User: Which surface of the target does this nanobody cover? The target is an FAD-binding FR-type domain-containing protein from Actinomycetes, possibly one domain of it.

Target sequence: MNERFHALRVSEVIVETEDARSLVFDVPDDLTEEFRYRPGQFLTLHLPGTDRGTVTRCYSLSSSPHTSDPLMVTVKRTPSGRVSDWLLRSVRPGSVVHVQPPSGRFTPASLDGDFLLLAAGSGITPVISITKSVLAAGAGRVTLVYANRDERSVIFAERLGRLAAAHPDRFAVVHWLESLQGLPDAARLRTLAEPFRDRDVFVCGPGPFVAGAVGALERLGVPRERTHLEEFRPPGGAGGPDAPAGRGPSAARPACATRLQAVLP

Starting nanobody sequence: DVQLVESGGGLVQPGGSLRLSCAASESISNIFQMAWYRQGPGEQRELVAVIDLLGITSYADSVKGRFTISRDNAKNMVYLLMSNLRPEDTAVYYCNRLGRGPWGQGTQVTVSS

Here is the predicted structure of the unmutated complex.
Amino acid sequence: MNERFHALRVSEVIVETEDARSLVFDVPDDLTEEFRYRPGQFLTLHLPGTDRGTVTRCYSLSSSPHTSDPLMVTVKRTPSGRVSDWLLRSVRPGSVVHVQPPSGRFTPASLDGDFLLLAAGSGITPVISITKSVLAAGAGRVTLVYANRDERSVIFAERLGRLAAAHPDRFAVVHWLESLQGLPDAARLRTLAEPFRDRDVFVCGPGPFVAGAVGALERLGVPRERTHLEEFRPPGGAGGPDAPAGRGPSAARPACATRLQAVLP
Amino acid sequence: DVQLVESGGGLVQPGGSLRLSCAASESISNIFQMAWYRQGPGEQRELVAVIDLLGITSYADSVKGRFTISRDNAKNMVYLLMSNLRPEDTAVYYCNRLGRGPWGQGTQVTVSS
Repeated sequence: MNERFHALRVSEVIVETEDARSLVFDVPDDLTEEFRYRPGQFLTLHLPGTDRGTVTRCYSLSSSPHTSDPLMVTVKRTPSGRVSDWLLRSVRPGSVVHVQPPSGRFTPASLDGDFLLLAAGSGITPVISITKSVLAAGAGRVTLVYANRDERSVIFAERLGRLAAAHPDRFAVVHWLESLQGLPDAARLRTLAEPFRDRDVFVCGPGPFVAGAVGALERLGVPRERTHLEEFRPPGGAGGPDAPAGRGPSAARPACATRLQAVLP
Repeated sequence: DVQLVESGGGLVQPGGSLRLSCAASESISNIFQMAWYRQGPGEQRELVAVIDLLGITSYADSVKGRFTISRDNAKNMVYLLMSNLRPEDTAVYYCNRLGRGPWGQGTQVTVSS
């Protein structure tokens, strides 16, 4: 467990959607090794809180270690999330953020296989890191099923389109838009996933999405050894105005269930 | 990148019909989802219709039953057949991959009595 926070400077803030920003970090040369990571891992940010002084939040890296991407996380504002709102309103190029080195187990064992990726909302952040990495350094195919509220809320819409255009035989994106198609149910997810049931599967998103995807994959006979899940959870026990009261669709928080259990008593 | 050129717009009376066309400069056979969007005066661009490679279509509630999206991969064409047009359908119409910019010039549809 890494217990040291490092002060990293934000070199760039990229507007992804109305409610989402990417934060690009400068990594000093003496921290290069400590900040090496695998696709699908996350950073732990130490942020201003309210009643406890500070809070800890995990954000998946949306950059790839197999490309020329700088170290980057992507944050989506949640309707009741004061910390994510503060990040979007207050963090600028030149801001300093305290960050623990990369961690997490939501990462492919090999980049050479074929993948089915199921993402909803901000669950795209570890998923695009895996996608970029497989396309850059692996040989296999990637199919992404990506669920969002509406077309305007799709994080990385243009970037995913460019990746698909650059890799027409290796990468396909299937968008599910609730505004046209309703909530994705297990039966529709099963239909979309069925051609890819022999692949390694990564699922990231809110609890209801993950549950529906698990149900679909079980019906298709996908073994647990090939099924990798990461779910968004509210931070445990923080209290105060910054405590999540509820989660809207496409929550900005990465799936940090084990990190939430490690957050302050 | 595939270049997309929209055409077929024009002035039409309420209740009339138009067929919009979208010509692609390269093959669209590998583009899983194609879409039509529209943008009315002072409004944000909105998604109107989607069609995938399996032929499955989805429509915004405001156009269901009146609009039909289709694609012809052999000709690299996407179409929007608009029927029973209303003044609120007045907009610039754009074709694209679902979830992608940049945008073409679009084609103006004006529904006026």

Reply: The modelled site spans helical stretches, adjoining loops and a neighboring strand. Every structure and binding effect here is calculated, and none is measured. Numbering runs sequentially along each chain, without an antibody scheme.

User: The first candidate changes R to Y at position 100, in the binder's CDR3. What does the arginine touch, and what follows?

Reply: The starting design has no reliable placement, so its contacts are unknown. The replacement is predicted to be strongly advantageous, and this candidate becomes the parent sequence. Tyrosine lies against target G161 and R162. Glycine's missing side chain probably leaves room for a flat ring on the helix.

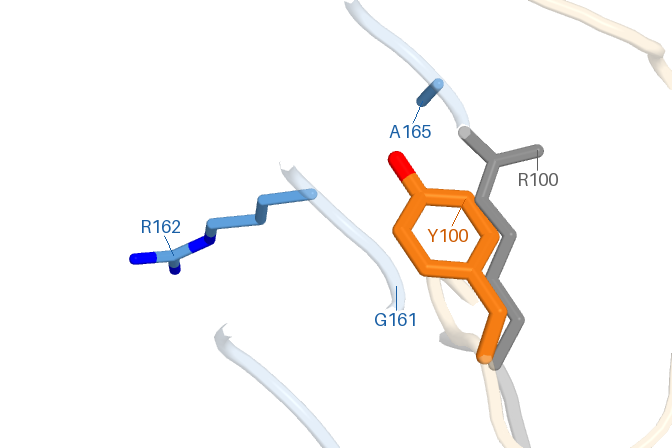
R to Y at position 100 near target G161, R162 and A165, with the old binder laid onto the new pose, the old side chain gray, the new orange and target residues blue. In every panel, a dashed line is a polar contact in that particular model; only those that persist from model to model count as bonds in the text.

User: What about F to P at position 32, in CDR1, together with T to P at position 57, in CDR2?

Reply: Binder F32 rests against target V174, L260 and L264, while T57 has no lasting contact. The pair ranks better and is carried forward. P32 only grazes target A172, V173 and V174, and P57 remains uninvolved. Prolines may steady the loops, but the contacts don't explain the gain, and neither replacement can be credited alone.

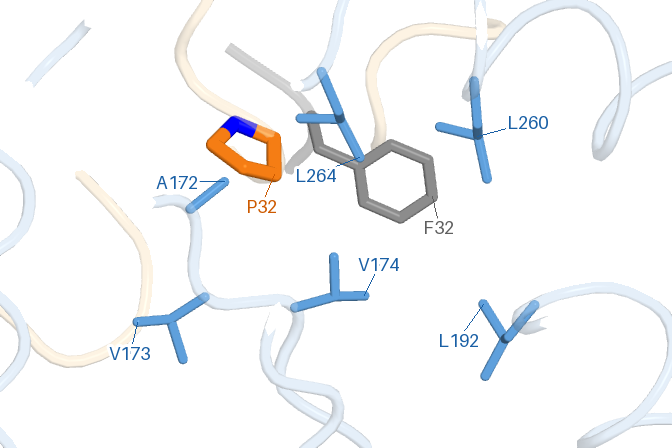
F to P at position 32, with target A172, V173, V174, L260 and L264.

User: And L to M at position 98?

Reply: This CDR3 leucine sits against target H175 and L177. Predicted affinity is much lower, so leucine stays. Methionine keeps H175 but loses L177, and the pose shifts. Binder S58 reaches target Q181 and binder Y100 hydrogen-bonds to H175, but Y100 leaves target R162, and binder R45 loses its backbone hydrogen bond to target R152. Leucine's branched shape may hold the loop in place.

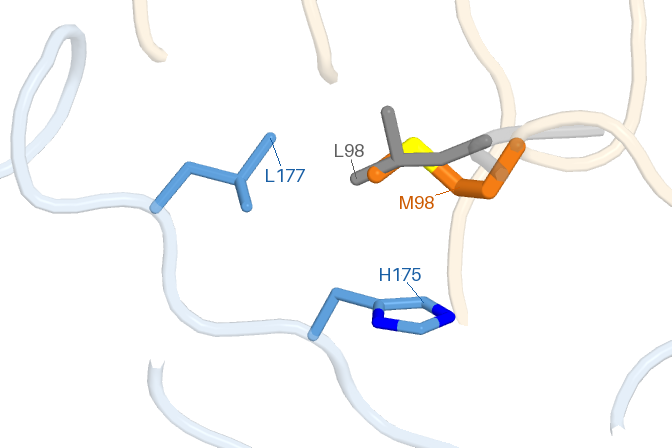
L to M at position 98, with target H175 and L177.

User: How does R to V at position 97 fare?

Reply: The arginine, also in CDR3, brushes target G161 and A165. This candidate ranks worse and is dropped. Valine makes no consistent contact, so even the arginine's light touch may be useful.

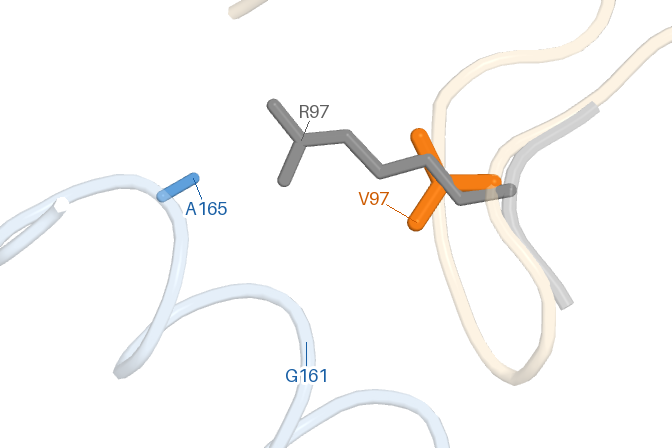
R to V at position 97, with target G161 and A165.

User: Suppose L to F at position 53 comes with Y to N at position 100.

Reply: L53, in CDR2, has no regular target partner, and Y100 covers target G161 and R162. Together they are predicted to be neutral, leaving the parent sequence unchanged. F53 meets target V174, while N100 skims A157, E158 and G161. The pose moves: binder P32 settles against target V173, binder S58 hydrogen-bonds to target Q181, and the bond from binder R45 to target R152 disappears. Gains may offset losses, but the replacements cannot be judged separately.

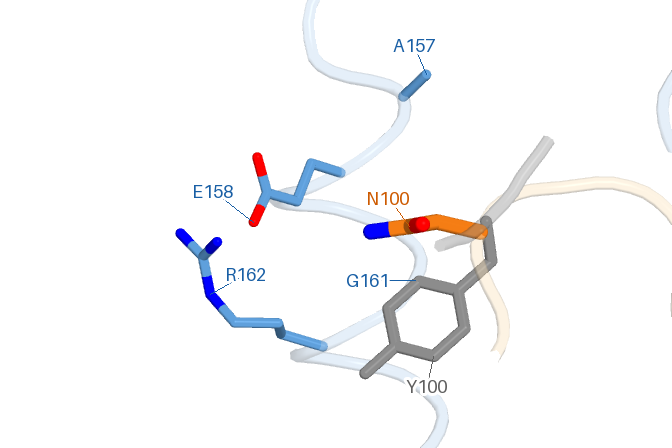
Y to N at position 100, with target A157, E158, G161 and R162.

User: What does S to K at position 58 do?

Reply: This CDR2 serine lies against target L180. Lysine is predicted to be severely damaging and is not kept. It touches both L180 and Q181, while binder P32 and R97 press closer to target A172 and A165, respectively. These added contacts don't account for the loss, though a long, charged side chain may sit poorly beside leucine.

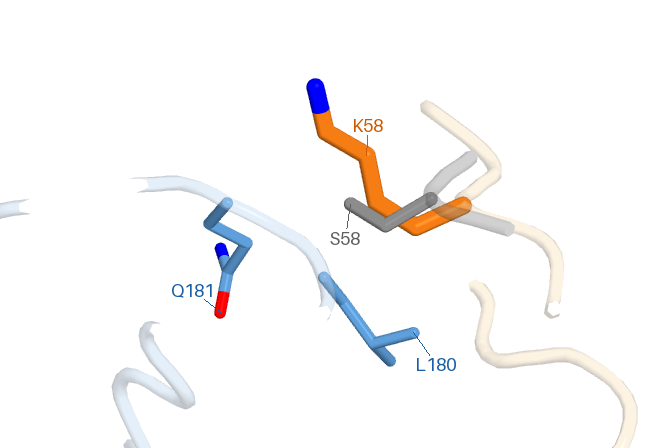
S to K at position 58, with target L180 and Q181.

User: Take V to M at position 50, plus R to Y at position 97.

Reply: V50, in CDR2, just reaches target L180, and R97 just reaches G161 and A165. The combination is predicted to be tolerated, with no gain to carry forward. M50 lies against target L180 and Q181, whereas Y97 has no stable partner. Methionine might compensate for the missing arginine, but neither replacement is isolated.

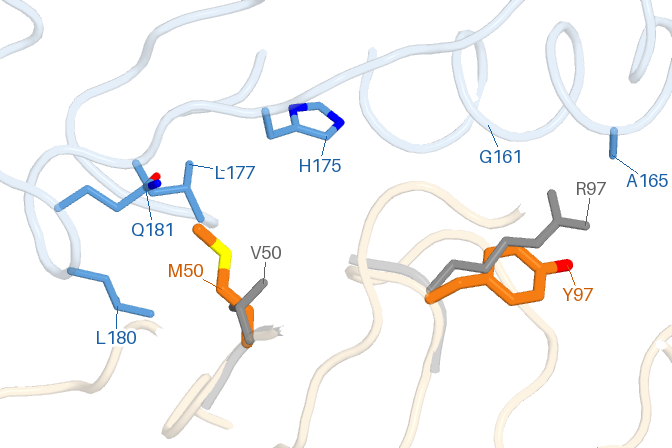
V to M at position 50 and R to Y at position 97, with target G161, A165, L180 and Q181.

User: What happens with G to I at position 99?

Reply: The CDR3 glycine makes glancing contact with target A157, E158 and H175. Predicted affinity is about the same, and the parent sequence stands. Isoleucine nestles among target E151, V154, A157, H175 and L177. Branching next to the backbone may strain the loop enough to cancel the extra packing.

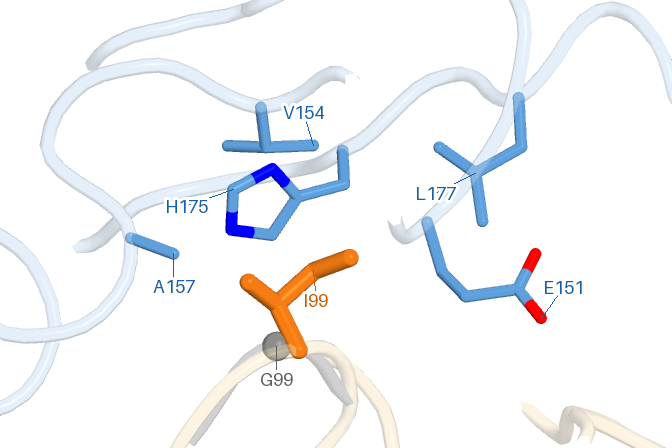
G to I at position 99, with target E151, V154, A157, H175 and L177.

User: And Y to K at position 100?

Reply: Tyrosine rests on target G161 and R162. The candidate ranks far worse, so tyrosine remains. Lysine only grazes G161, and binder R45 loses its backbone hydrogen bond to target R152. The likely costs are lost ring packing and a positive charge near R162.

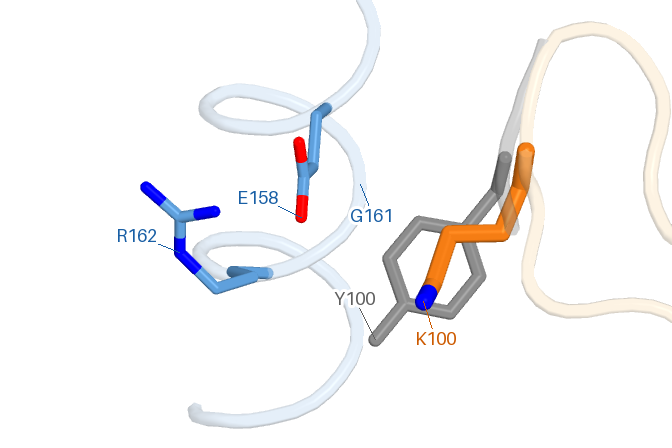
Y to K at position 100, with target E158, G161 and R162.

User: Does S to G at position 29 matter?

Reply: This CDR1 serine has no persistent contact with the target. The replacement is predicted to be neutral and is not adopted. Glycine makes none either, which probably explains the indifference.

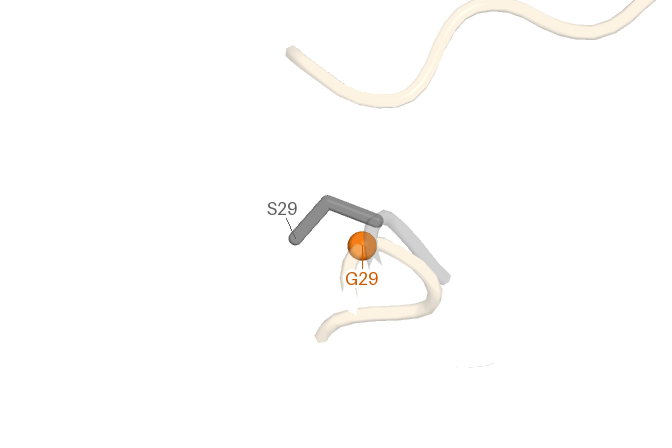
S to G at position 29, with no target residue near enough to draw.

User: How about G to E at position 99?

Reply: Glycine again lightly touches target A157, E158 and H175. Glutamate is predicted to be highly deleterious and is discarded. It sits against target E151, V154 and H175, plausibly crowding a negative charge between another glutamate and a nonpolar valine.

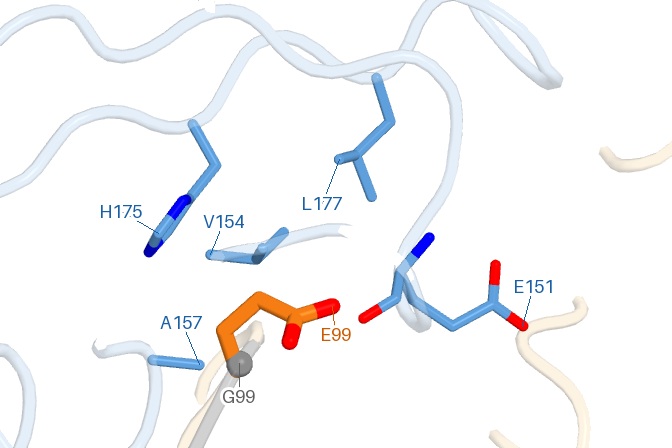
G to E at position 99, with target E151, V154, A157, H175 and L177.

User: What comes of Y to R at position 100?

Reply: The ring lies across target G161 and R162. With the original arginine restored, predicted affinity is far lower, and the parent sequence keeps tyrosine. Arginine makes only faint contact with target E151 and G161. Like lysine, it may be repelled by R162.

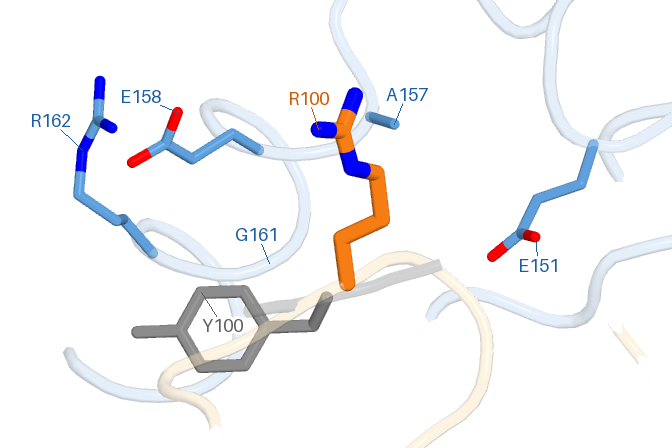
Y to R at position 100, with target E151, A157, E158, G161 and R162.

User: And R to W at position 97?

Reply: Arginine skims target G161 and A165. Tryptophan ranks worse and is set aside. Like valine and tyrosine, it finds no lasting contact, suggesting that hydrophobic bulk cannot substitute for arginine's flexible reach.

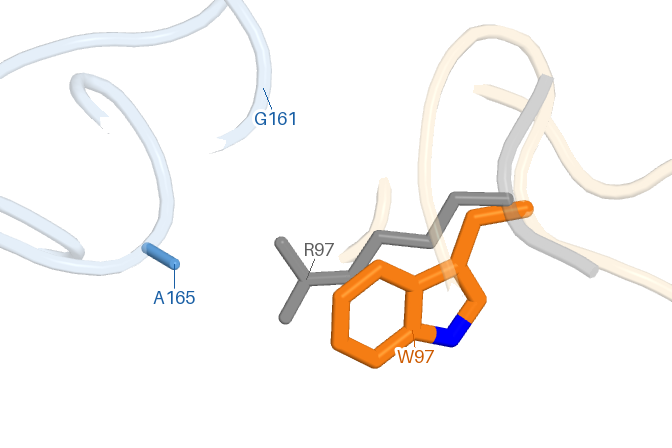
R to W at position 97, with target G161 and A165.

User: What about G to L at position 99?

Reply: Glycine offers only its slight contact with target A157, E158 and H175. Leucine is predicted to be beneficial and joins the parent sequence. It fits against target E151, V154 and H175. It probably fills the space without glutamate's charge, and branches farther from the backbone than isoleucine.

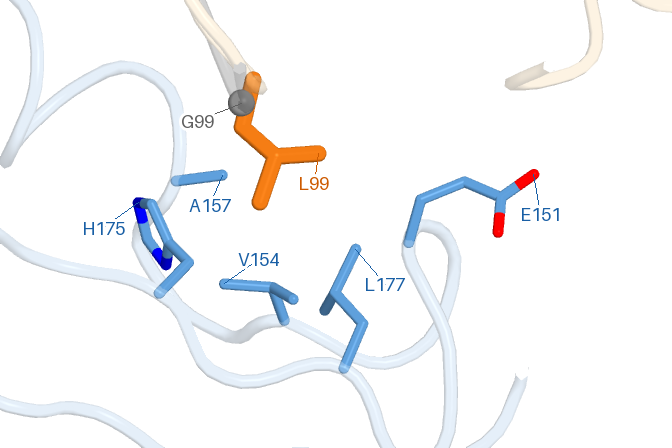
G to L at position 99, with target E151, V154, A157, H175 and L177.

User: From there, how does L to K at position 99 compare?

Reply: Leucine is seated against target E151, V154 and H175. This candidate ranks much worse, so leucine is retained. Lysine keeps those neighbors, adds A157, and forms a salt bridge with E151 and a hydrogen bond to its backbone. However, binder L47 loses its own backbone hydrogen bond to E151. That loss and the cost of partly burying a charge may outweigh the new bonds.

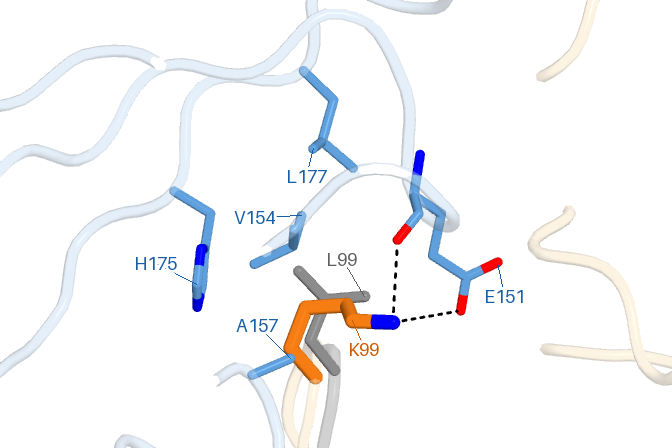
L to K at position 99, with target E151, V154, A157, H175 and L177.

User: What does Y to E at position 100 give?

Reply: In the current parent sequence, tyrosine covers target G161, R162 and A165. The replacement is predicted to be damaging and is not taken up. Glutamate holds no contact, even with R162, so an opposite charge apparently cannot make up for the ring.

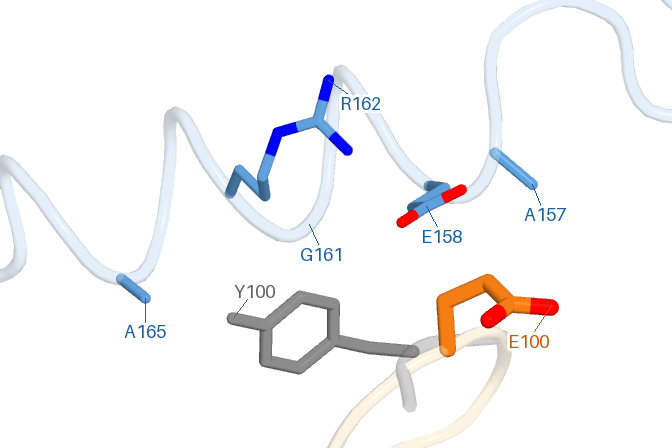
Y to E at position 100, with target A157, E158, G161, R162 and A165.

User: And Y to F at position 100?

Reply: Tyrosine starts against the same target residues, G161, R162 and A165. Phenylalanine is predicted to be tolerated, ranking about level, and the parent sequence stays. It preserves those contacts and adds target E158, suggesting that the ring matters more than the hydroxyl.

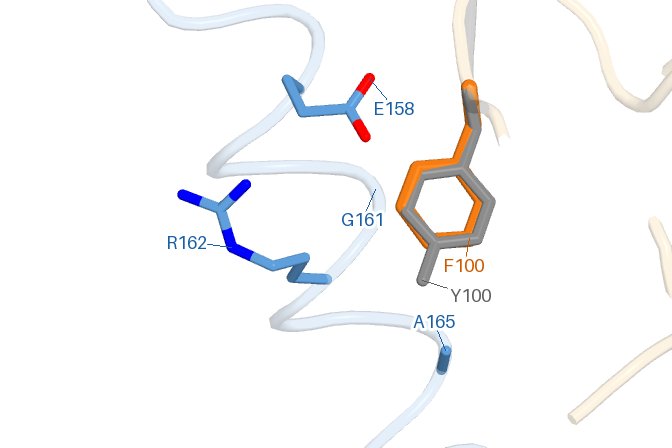
Y to F at position 100, with target E158, G161, R162 and A165.

User: Which design ranks best overall?

Reply: It carries F to P at position 32, T to P at position 57, G to L at position 99 and R to Y at position 100. It ranks far better than the start, with a confidently predicted interface.

Its sequence: DVQLVESGGGLVQPGGSLRLSCAASESISNIPQMAWYRQGPGEQRELVAVIDLLGIPSYADSVKGRFTISRDNAKNMVYLLMSNLRPEDTAVYYCNRLLYGPWGQGTQVTVSS

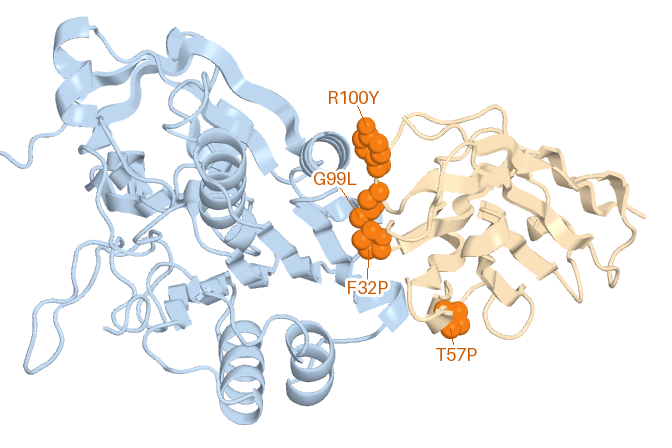
The whole final complex, with the target pale blue, the binder pale orange and side chains that differ from the start as orange spheres.

User: So what does this target want from a binder?

Reply: The predictions favor a hydrophobic CDR3 patch: leucine at 98 against target H175 and L177, leucine at 99 against E151, V154 and H175, and tyrosine or phenylalanine at 100 across G161, R162 and A165.

Around it, binder Q33 contacts target V174 and hydrogen-bonds to the H175 backbone. In the framework, binder Q44 hydrogen-bonds to target R152, and binder L47 touches target L180 and makes a backbone hydrogen bond to E151. These positions are never varied, so their preferences are unknown.

The predictions also favor the small serine at 58 beside target L180, arginine at 97, and the prolines at 32 and 57 as a pair. They disfavor charges of either sign at 99 and 100, methionine at 98, lysine at 58, and valine or tryptophan at 97. Extra contacts, even a salt bridge, do not by themselves raise predicted affinity.